# Shaping a nanobody against RimP

The target is RimP from Spirochaetia, a bacterial ribosome maturation factor. The site is mostly helical, a hydrophobic patch bordered by charged side chains.

Target sequence: MLQTGIQQNELFAEYAPLLEALGITLVDISRVDHGLTVGISIIIMTKDHEVSIAECSKVYKLVYPRMEMKLGERDLQLEVSTPGLQRTMRDYYEFSLYTGKRVRIYDTGYAQWVSGVIESSDDKSITLTSAQIGDSTEIVESMVVDFSKIQKAKLDYRWEDNSHGN

Starting nanobody: QVQLVESGGGLVQAGGSLRLSCAASGFSVEPAFDWWYRQAPGKEREWVAAISIPKNKTWYADSVKGRFTISRDNAKNTVYLQMNSLKPEDTAVYYCNVLTVDEDDEISDYWGQGTQVTVSA

Backbone model:
């Protein structure tokens, strides 16, 4: 199931504004403590280009010393990455980041996977266009799906939908 | 040489107010972002408030929202933290942080030495 509240997570709230000032969008940040080792996983994106190696390095150089100061004697393992083409989303917030991208959601009302392009999202629902319910060949031009109906969601990259040349 | 000069810390009764200042000088590149952090004894350092430059957009930790206000005087290169309705839980060393990004996108990150704030019951 997807979660709510990533924007109120302490690490997310700390770093999202800092990255925004640098033109970088924070998608997700997580912390896992294993004894004396602390793992931090950061997923970033940009709005109008592919994330570069230089941008990942910039985020790493910004976050590493801040986390190191928190951790004292504990070892830090920090990863910075981008969303995969078929990323499984963790928080409903992510829908707001993917406007114009195709997603697959498992809709509990239909008991089916629904694929469509995110036109918009608010704090309760998404609006999908060019939607396809299950294996049906019928295209639903526009549909609104309440977050409460969404059990799972993934990015649904398709080569034919690549719009780099728009 | 970059210098960060923090001031305004001290001892105050619960319910009182303090105003922290961090005057910055010696930068060859304009600051892009300012933070206030704090660290209580035995705890991890935590963020408190942030302000972007030049747009002056602000963010606050939930624990201080409505009580603390970050602001900046761009002409003086000074960031402020107005702390109202102080609680014993606000007792900590407060640090300012200044971030710069140069023309080659190299990040430089500067920290003050900290100023003690003690809030008595």
């Amino acid at each position: 199931m997807l979660q709510t509240g990533i924007q109120q997570n302490e690490l997310f709230a700390e770093y999202a504004p800092l990255l925004e000032a640098l033109g970088i969008t924070l998608v997700d940040i997580s912390r896992v403590d294993h004894g004396l080792t602390v793992g931090i996983s950061i997923i970033i994106m940009t709005k109008d280009h592919e994330v570069s190696i230089a941008e990942c390095s910039k985020v790493y150089k910004l976050v590493y010393p801040r986390m190191e100061m928190k951790l004292g004697e504990r070892d830090l393992q920090l990863e910075v990455s981008t969303p995969g083409l078929q990323r499984t989303m963790r928080d409903y917030y992510e829908f707001s980041l993917y406007t114009g991208k195709r997603v697959r959601i498992y809709d509990t009302g239909y008991a089916q996977w629904v694929s469509g392009v995110i036109e918009s999202s608010d704090d309760k629902s998404i609006t999908l266009t060019s939607a396809q319910i299950g294996d049906s060949t019928e295209i639903v031009e526009s549909m609104v799906v309440d977050f409460s109906k969404i059990q799972k969601a993934k990015l649904d990259y398709r080569w034919e939908d690549n719009s780099h040349g728009n | 040489q970059v210098q960060l000069v923090e001031s305004g810390g001290g001892l105050v009764q619960a319910g009182g107010s303090l105003r922290l200042s961090c005057a910055a000088s010696g930068f060859s590149v304009e600051p892009a972002f300012d933070w206030w952090y704090r660290q209580a004894p035995g705890k991890e350092r935590e963020w408190v408030a942030a302000i972007s430059i030049p747009k002056n957009k602000t963010w606050y930790a939930d624990s201080v929202k409505g009580r603390f206000t970050i602001s900046r005087d761009n002409a003086k290169n000074t960031v402020y933290l107005q702390m109202n309705s102080l609680k014993p839980e606000d007792t900590a060393v407060y640090y300012c942080n200044v971030l710069t990004v140069d023309e080659d996108d190299e990040i430089s990150d500067y920290w003050g030495q900290g100023t003690q704030v003690t809030v008595s019951a």

Numbering runs sequentially along each chain, without an antibody scheme. The nanobody's loops and framework cover target P17, L18, A21 and L62, along with the charged E14, K58 and R66. All structures here are predicted, and every verdict on binding is computed from them rather than measured. Each trial mutates the current lead, the best nanobody so far.

## Trial 1: K57→H, D105→P, E106→I

Binder K57 in CDR2 forms a salt bridge with target E20, while D105 and E106 in CDR3 pair with target K58 and K61. What happens when histidine, proline and isoleucine replace them?

Result: The variant is a better predicted binder and becomes the current lead. P105 rests against target K58, H57 and I106 make no lasting contact, and binder W35 and Y37 gain packing on target R66. The three salt bridges appear dispensable.

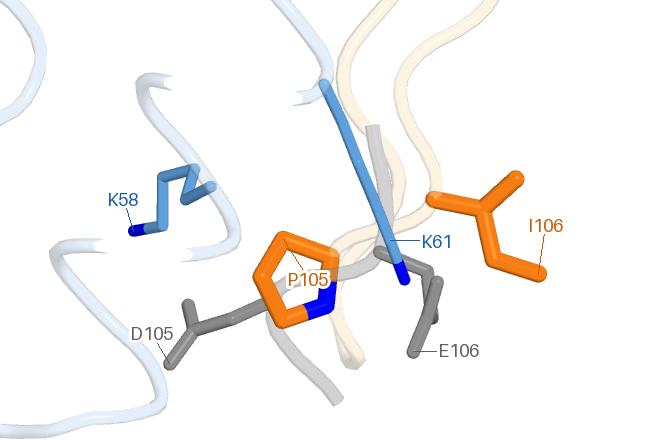
D105→P and E106→I near target K58 and K61, with old side chains gray, new ones orange and target residues blue. Throughout, dashed lines are the polar contacts of just the one model drawn; the text counts only contacts that most of the models share.

## Trial 2: L99→Y, P105→Y, D109→T

In CDR3, L99 lies against target L18 and L62, P105 touches target K58, and D109 pairs with target R66. How do two tyrosines and a threonine fare here?

Result: This is a far poorer predicted binder, with no reliable placement on RimP. Tyrosine may crowd the target leucines, and threonine cannot supply a charge opposite the arginine.

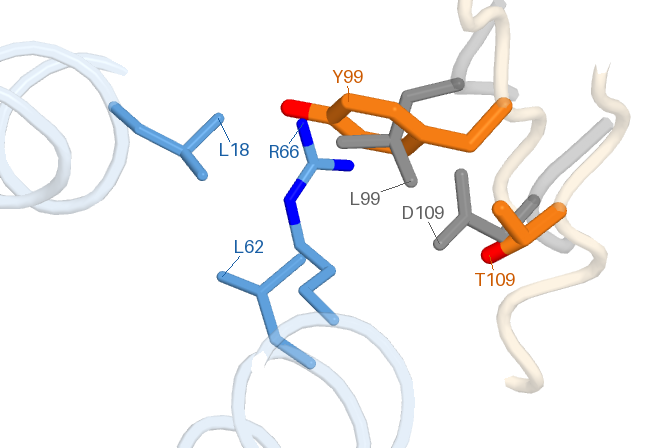
L99→Y and D109→T beside target L18, L62 and R66.

## Trial 3: H57→N, P105→K

Binder H57 has no steady partner, and P105 leans on target K58. What do asparagine and lysine bring?

Result: The pair yields a poorer predicted binder. K105 reaches target L22 and hydrogen-bonds to the backbone of target A21, while binder W35 and Y37 lose their packing on target R66. These mixed changes leave the decline unexplained.

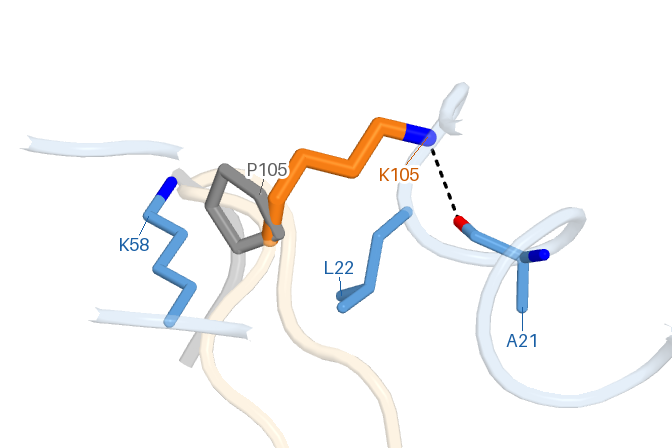
P105→K with target A21, L22 and K58.

## Trial 4: W35→H, L99→M, D109→A

W35 in CDR1 touches target E14, L18 and R66. Binder L99 meets target L18 and L62, and D109 pairs with the same arginine. What follows from a smaller ring, a flexible methionine and an alanine?

Result: The design is a much poorer predicted binder, and its position is uncertain. Reduced cover over target L18 and removal of the acid could both contribute.

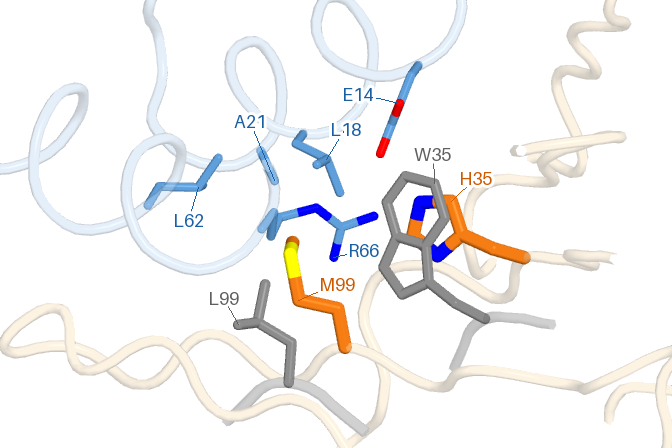
W35→H and L99→M among target E14, L18, A21, L62 and R66.

## Trial 5: W35→G, N97→F, D109→E

All three binder residues meet target R66: W35 by packing, N97 in CDR3 by a hydrogen bond, and D109 by a salt bridge. What if the aromatic bulk moves to position 97 and the acid lengthens?

Result: A far poorer predicted binder emerges. The nanobody shifts, G35 loses contact, and F97 and E109 only graze the target. Binder Y37 also loses its hydrogen bond to target E14. The phenylalanine apparently cannot stand in for the missing tryptophan.

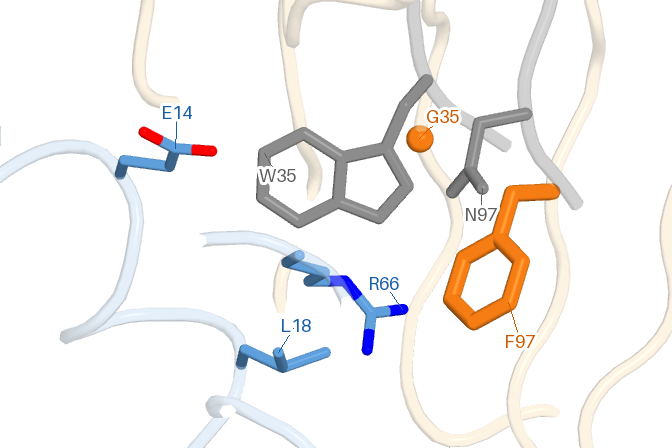
W35→G and N97→F near target E14, L18 and R66.

## Trial 6: D34→V, L99→V, D109→E

D34 in CDR1 has no stable target contact, whereas binder L99 touches target L18 and L62, and D109 pairs with target R66. How do two valines and a glutamate compare?

Result: They make a much poorer predicted binder that has no dependable pose. Glutamate keeps the charge, so side-chain length may matter at 109, though either valine could also be responsible.

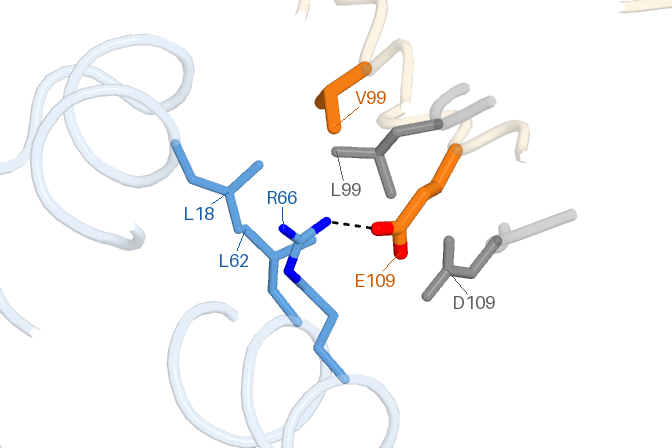
L99→V and D109→E facing target L18, L62 and R66.

## Trial 7: F33→K, W59→Y, N97→L

F33 in CDR1 covers target L18 and A21. W59 in CDR2 touches target P17 and L18 and hydrogen-bonds to the E14 backbone, while binder N97 bonds to target R66. What do lysine, tyrosine and leucine do in their places?

Result: This too is a far poorer predicted binder, without a trustworthy complex. Plausibly, a charge on the hydrophobic patch and a nonpolar group beside arginine are both mismatches.

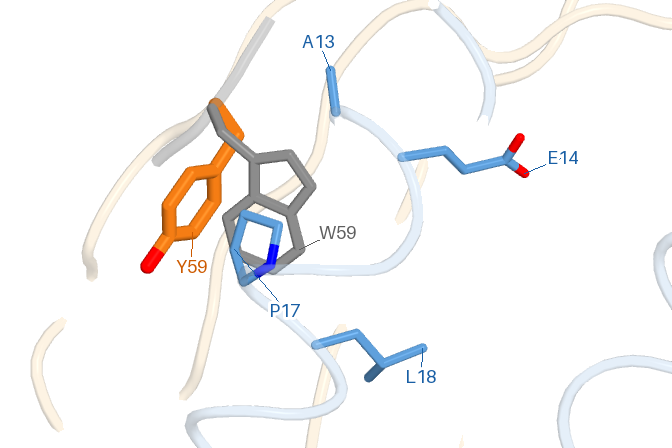
W59→Y alongside target A13, E14, P17 and L18.

## Trial 8: P105→K, I106→N, I107→P

Along CDR3, P105 touches target K58, I106 has no regular partner, and I107 meets target K58 and L62. What happens when this stretch becomes lysine, asparagine and proline?

Result: The variant is a better predicted binder, and all three mutations carry forward. Binder K105, P107 and V101 now gather on target L22, and P107 also touches L62. The backbone of binder D104 hydrogen-bonds to target K58, which N106 just brushes. Since K105 also appears in the poorer trial 3, context seems important: proline at 107 may shape the loop to fit the leucines.

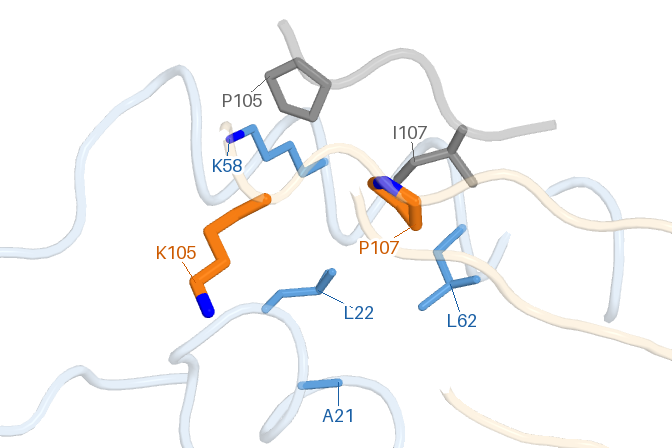
P105→K and I107→P with target A21, L22, K58 and L62.

## Trial 9: L99→Q, D104→W, K105→Y

In the current lead, L99 contacts target L18, the D104 backbone bonds to target K58, and K105 lies along target L22. How does the loop respond to an amide and two aromatic side chains?

Result: It gives a much poorer predicted binder whose pose is unresolved. The bulky rings may disturb the loop, or glutamine may suit the leucine poorly.

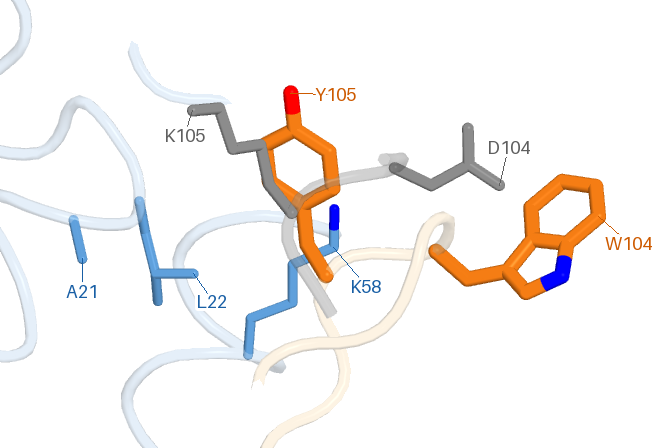
D104→W and K105→Y near target A21, L22 and K58.

## Trial 10: W59→I, L99→T

Binder W59 rests on target P17, and binder L99 on target L18. What comes of making both smaller?

Result: The design is a better predicted binder and takes over as the current lead. I59 only skims target A13 and P17. T99 keeps the L18 contact and adds a hydrogen bond to target R66. Threonine's methyl and hydroxyl may suit this boundary between nonpolar and charged surface, but neither mutation is tested alone.

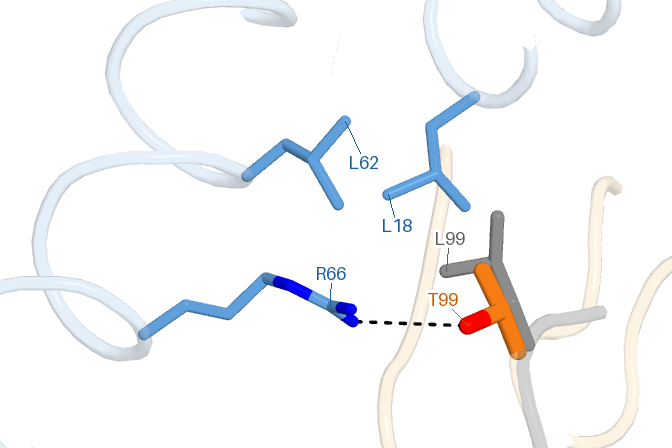
L99→T beside target L18, L62 and R66.

## Trial 11: N106→K, P107→A, D109→E

Binder N106 brushes target K58, P107 sits on target L22 and L62, and D109 packs and pairs with target R66. Where do lysine, alanine and glutamate take the design?

Result: It becomes a far poorer predicted binder, with no credible docking. Alanine may loosen the loop, lysine may repel target K58, and the longer acid may misalign the salt bridge.

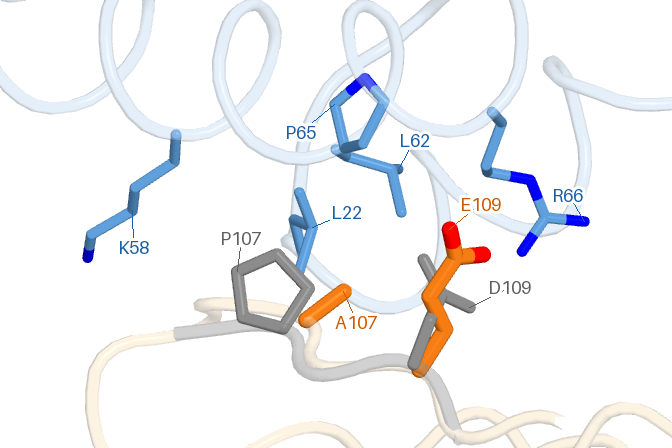
P107→A and D109→E among target L22, K58, L62, P65 and R66.

## Trial 12: F33→M, V101→L, N106→K

Binder F33 spans target P17, L18 and A21. In CDR3, V101 touches target L22 and N106 grazes target K58. What is the effect of two hydrophobic swaps and an added positive charge?

Result: The outcome is a much poorer predicted binder that cannot be placed reliably. The patch may favor a flat ring, although the lysine shared with trial 11 is another suspect.

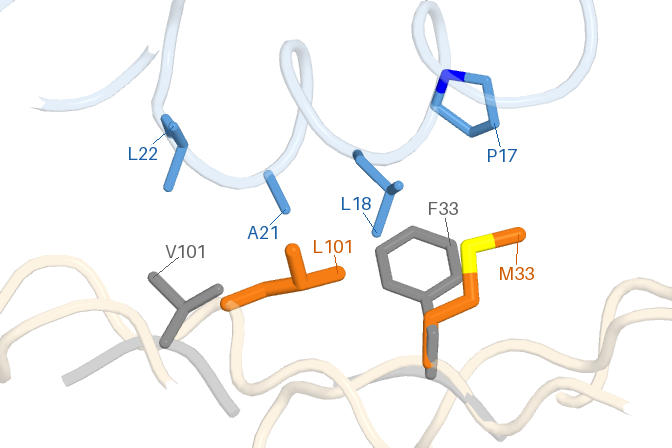
F33→M and V101→L over target P17, L18, A21 and L22.

## Trial 13: N106→G, P107→I, D109→F

Binder N106 lightly contacts target K58, P107 covers target L22 and L62, and D109 pairs with target R66. What if this stretch trades its polar groups and proline for glycine and larger hydrophobic residues?

Result: Again the variant is a far poorer predicted binder, lacking a settled pose. Losing the acid and making the loop more flexible are both plausible causes.

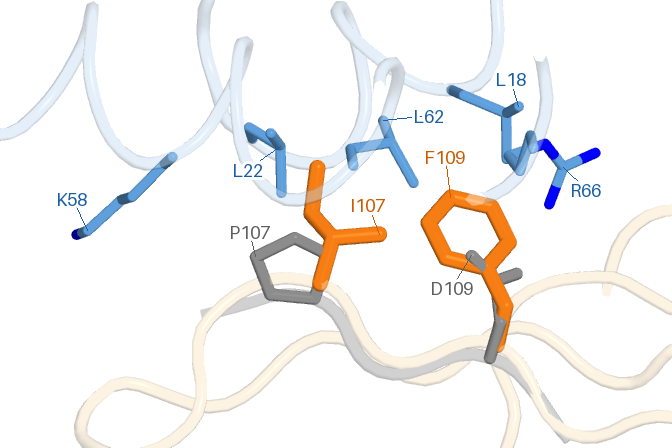
P107→I and D109→F with target L18, L22, K58, L62 and R66.

## Trial 14: T99→V, V101→I, P107→V

Binder T99 touches target L18 and bonds to R66. Binder V101 and P107 share target L22, with P107 also on L62. How do three branched, nonpolar replacements perform?

Result: This is about as good a predicted binder, so the current lead stays. V99 retains target L18 without the hydrogen bond, I101 adds target A21, and V107 keeps both leucines. Binder K105 and N106 gain hydrogen bonds. The threonine hydroxyl thus seems nonessential, or its loss is offset.

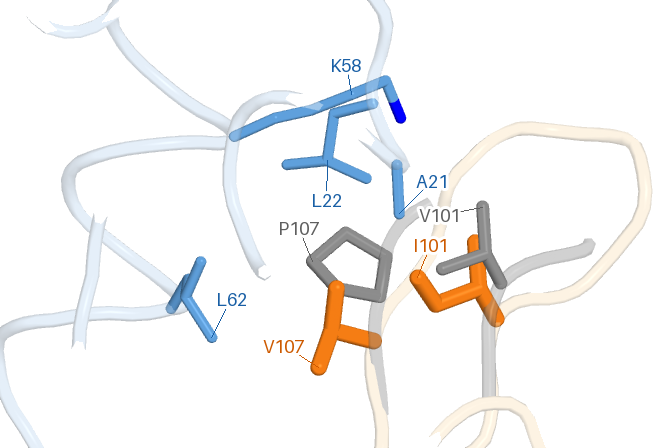
V101→I and P107→V against target A21, L22, K58 and L62.

## Trial 15: W35→Y, N106→E

Binder W35 lies across target E14 and L18, while N106 just reaches target K58. What do a different aromatic ring and an acid offer?

Result: Together they produce a far poorer predicted binder. Y35 touches target L18 and hydrogen-bonds to the E14 backbone, and E106 meets target K58 and forms a salt bridge with K61. These contacts do not explain the drop, though tryptophan's broader ring may matter.

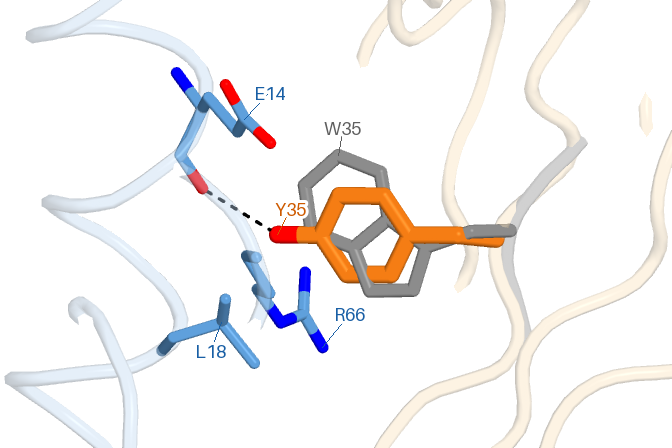
W35→Y near target E14, L18 and R66.

## Trial 16: N106→E, S108→D, D109→E

Binder N106 skims target K58, S108 has no consistent contact, and D109 pairs with target R66. How does a more acidic CDR3 fare beside these basic residues?

Result: It makes a much poorer predicted binder, with no convincing pose. Complementary charge alone seems insufficient, perhaps because each acid needs precise placement.

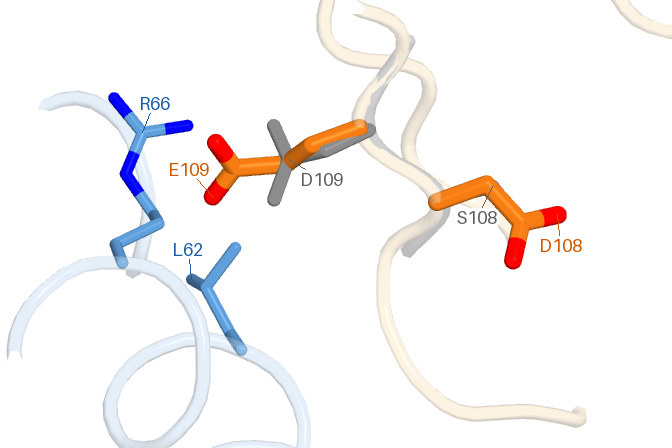
S108→D and D109→E beside target L62 and R66.

## The final design and what RimP asks of a binder

The best design comes from trial 10 and is a far better predicted binder than the start, with a confidently modelled interface. It carries K57→H, W59→I, L99→T, D105→K, E106→N and I107→P.

Final nanobody: QVQLVESGGGLVQAGGSLRLSCAASGFSVEPAFDWWYRQAPGKEREWVAAISIPKNHTIYADSVKGRFTISRDNAKNTVYLQMNSLKPEDTAVYYCNVTTVDEDKNPSDYWGQGTQVTVSA

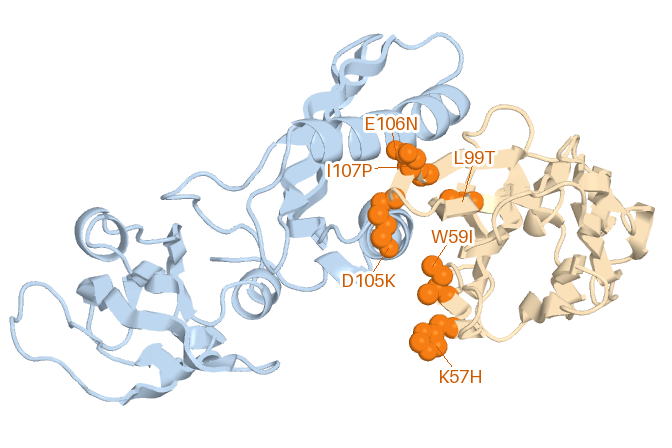
The final complex, with RimP pale blue, the nanobody pale orange and side chains that differ from the start as orange spheres.

The predictions favor aromatic cover over target P17, L18 and A21, supplied by binder F33 and W35. In CDR3, they favor compact side chains at 99, 101 and 107 against target L18, L22 and L62, with K105 lying alongside. Threonine, valine and proline serve about as well there as valine, isoleucine and valine.

Around target R66, the favored partners are polar: binder Y37, T99 and especially D109. The framework, never mutated here, completes the interface, with E44 pairing with target R31 and R74, W47 on target E10, A13 and E14, and R45 and W111 on target M69.

The predictions argue against replacing binder D109, even with glutamate, or changing F33, W35 or N97. Every such variant is a far poorer predicted binder, although each carries other mutations too. They also give little reason to chase salt bridges at the rim, favoring instead a close fit over the leucines and a short acid beside the arginine.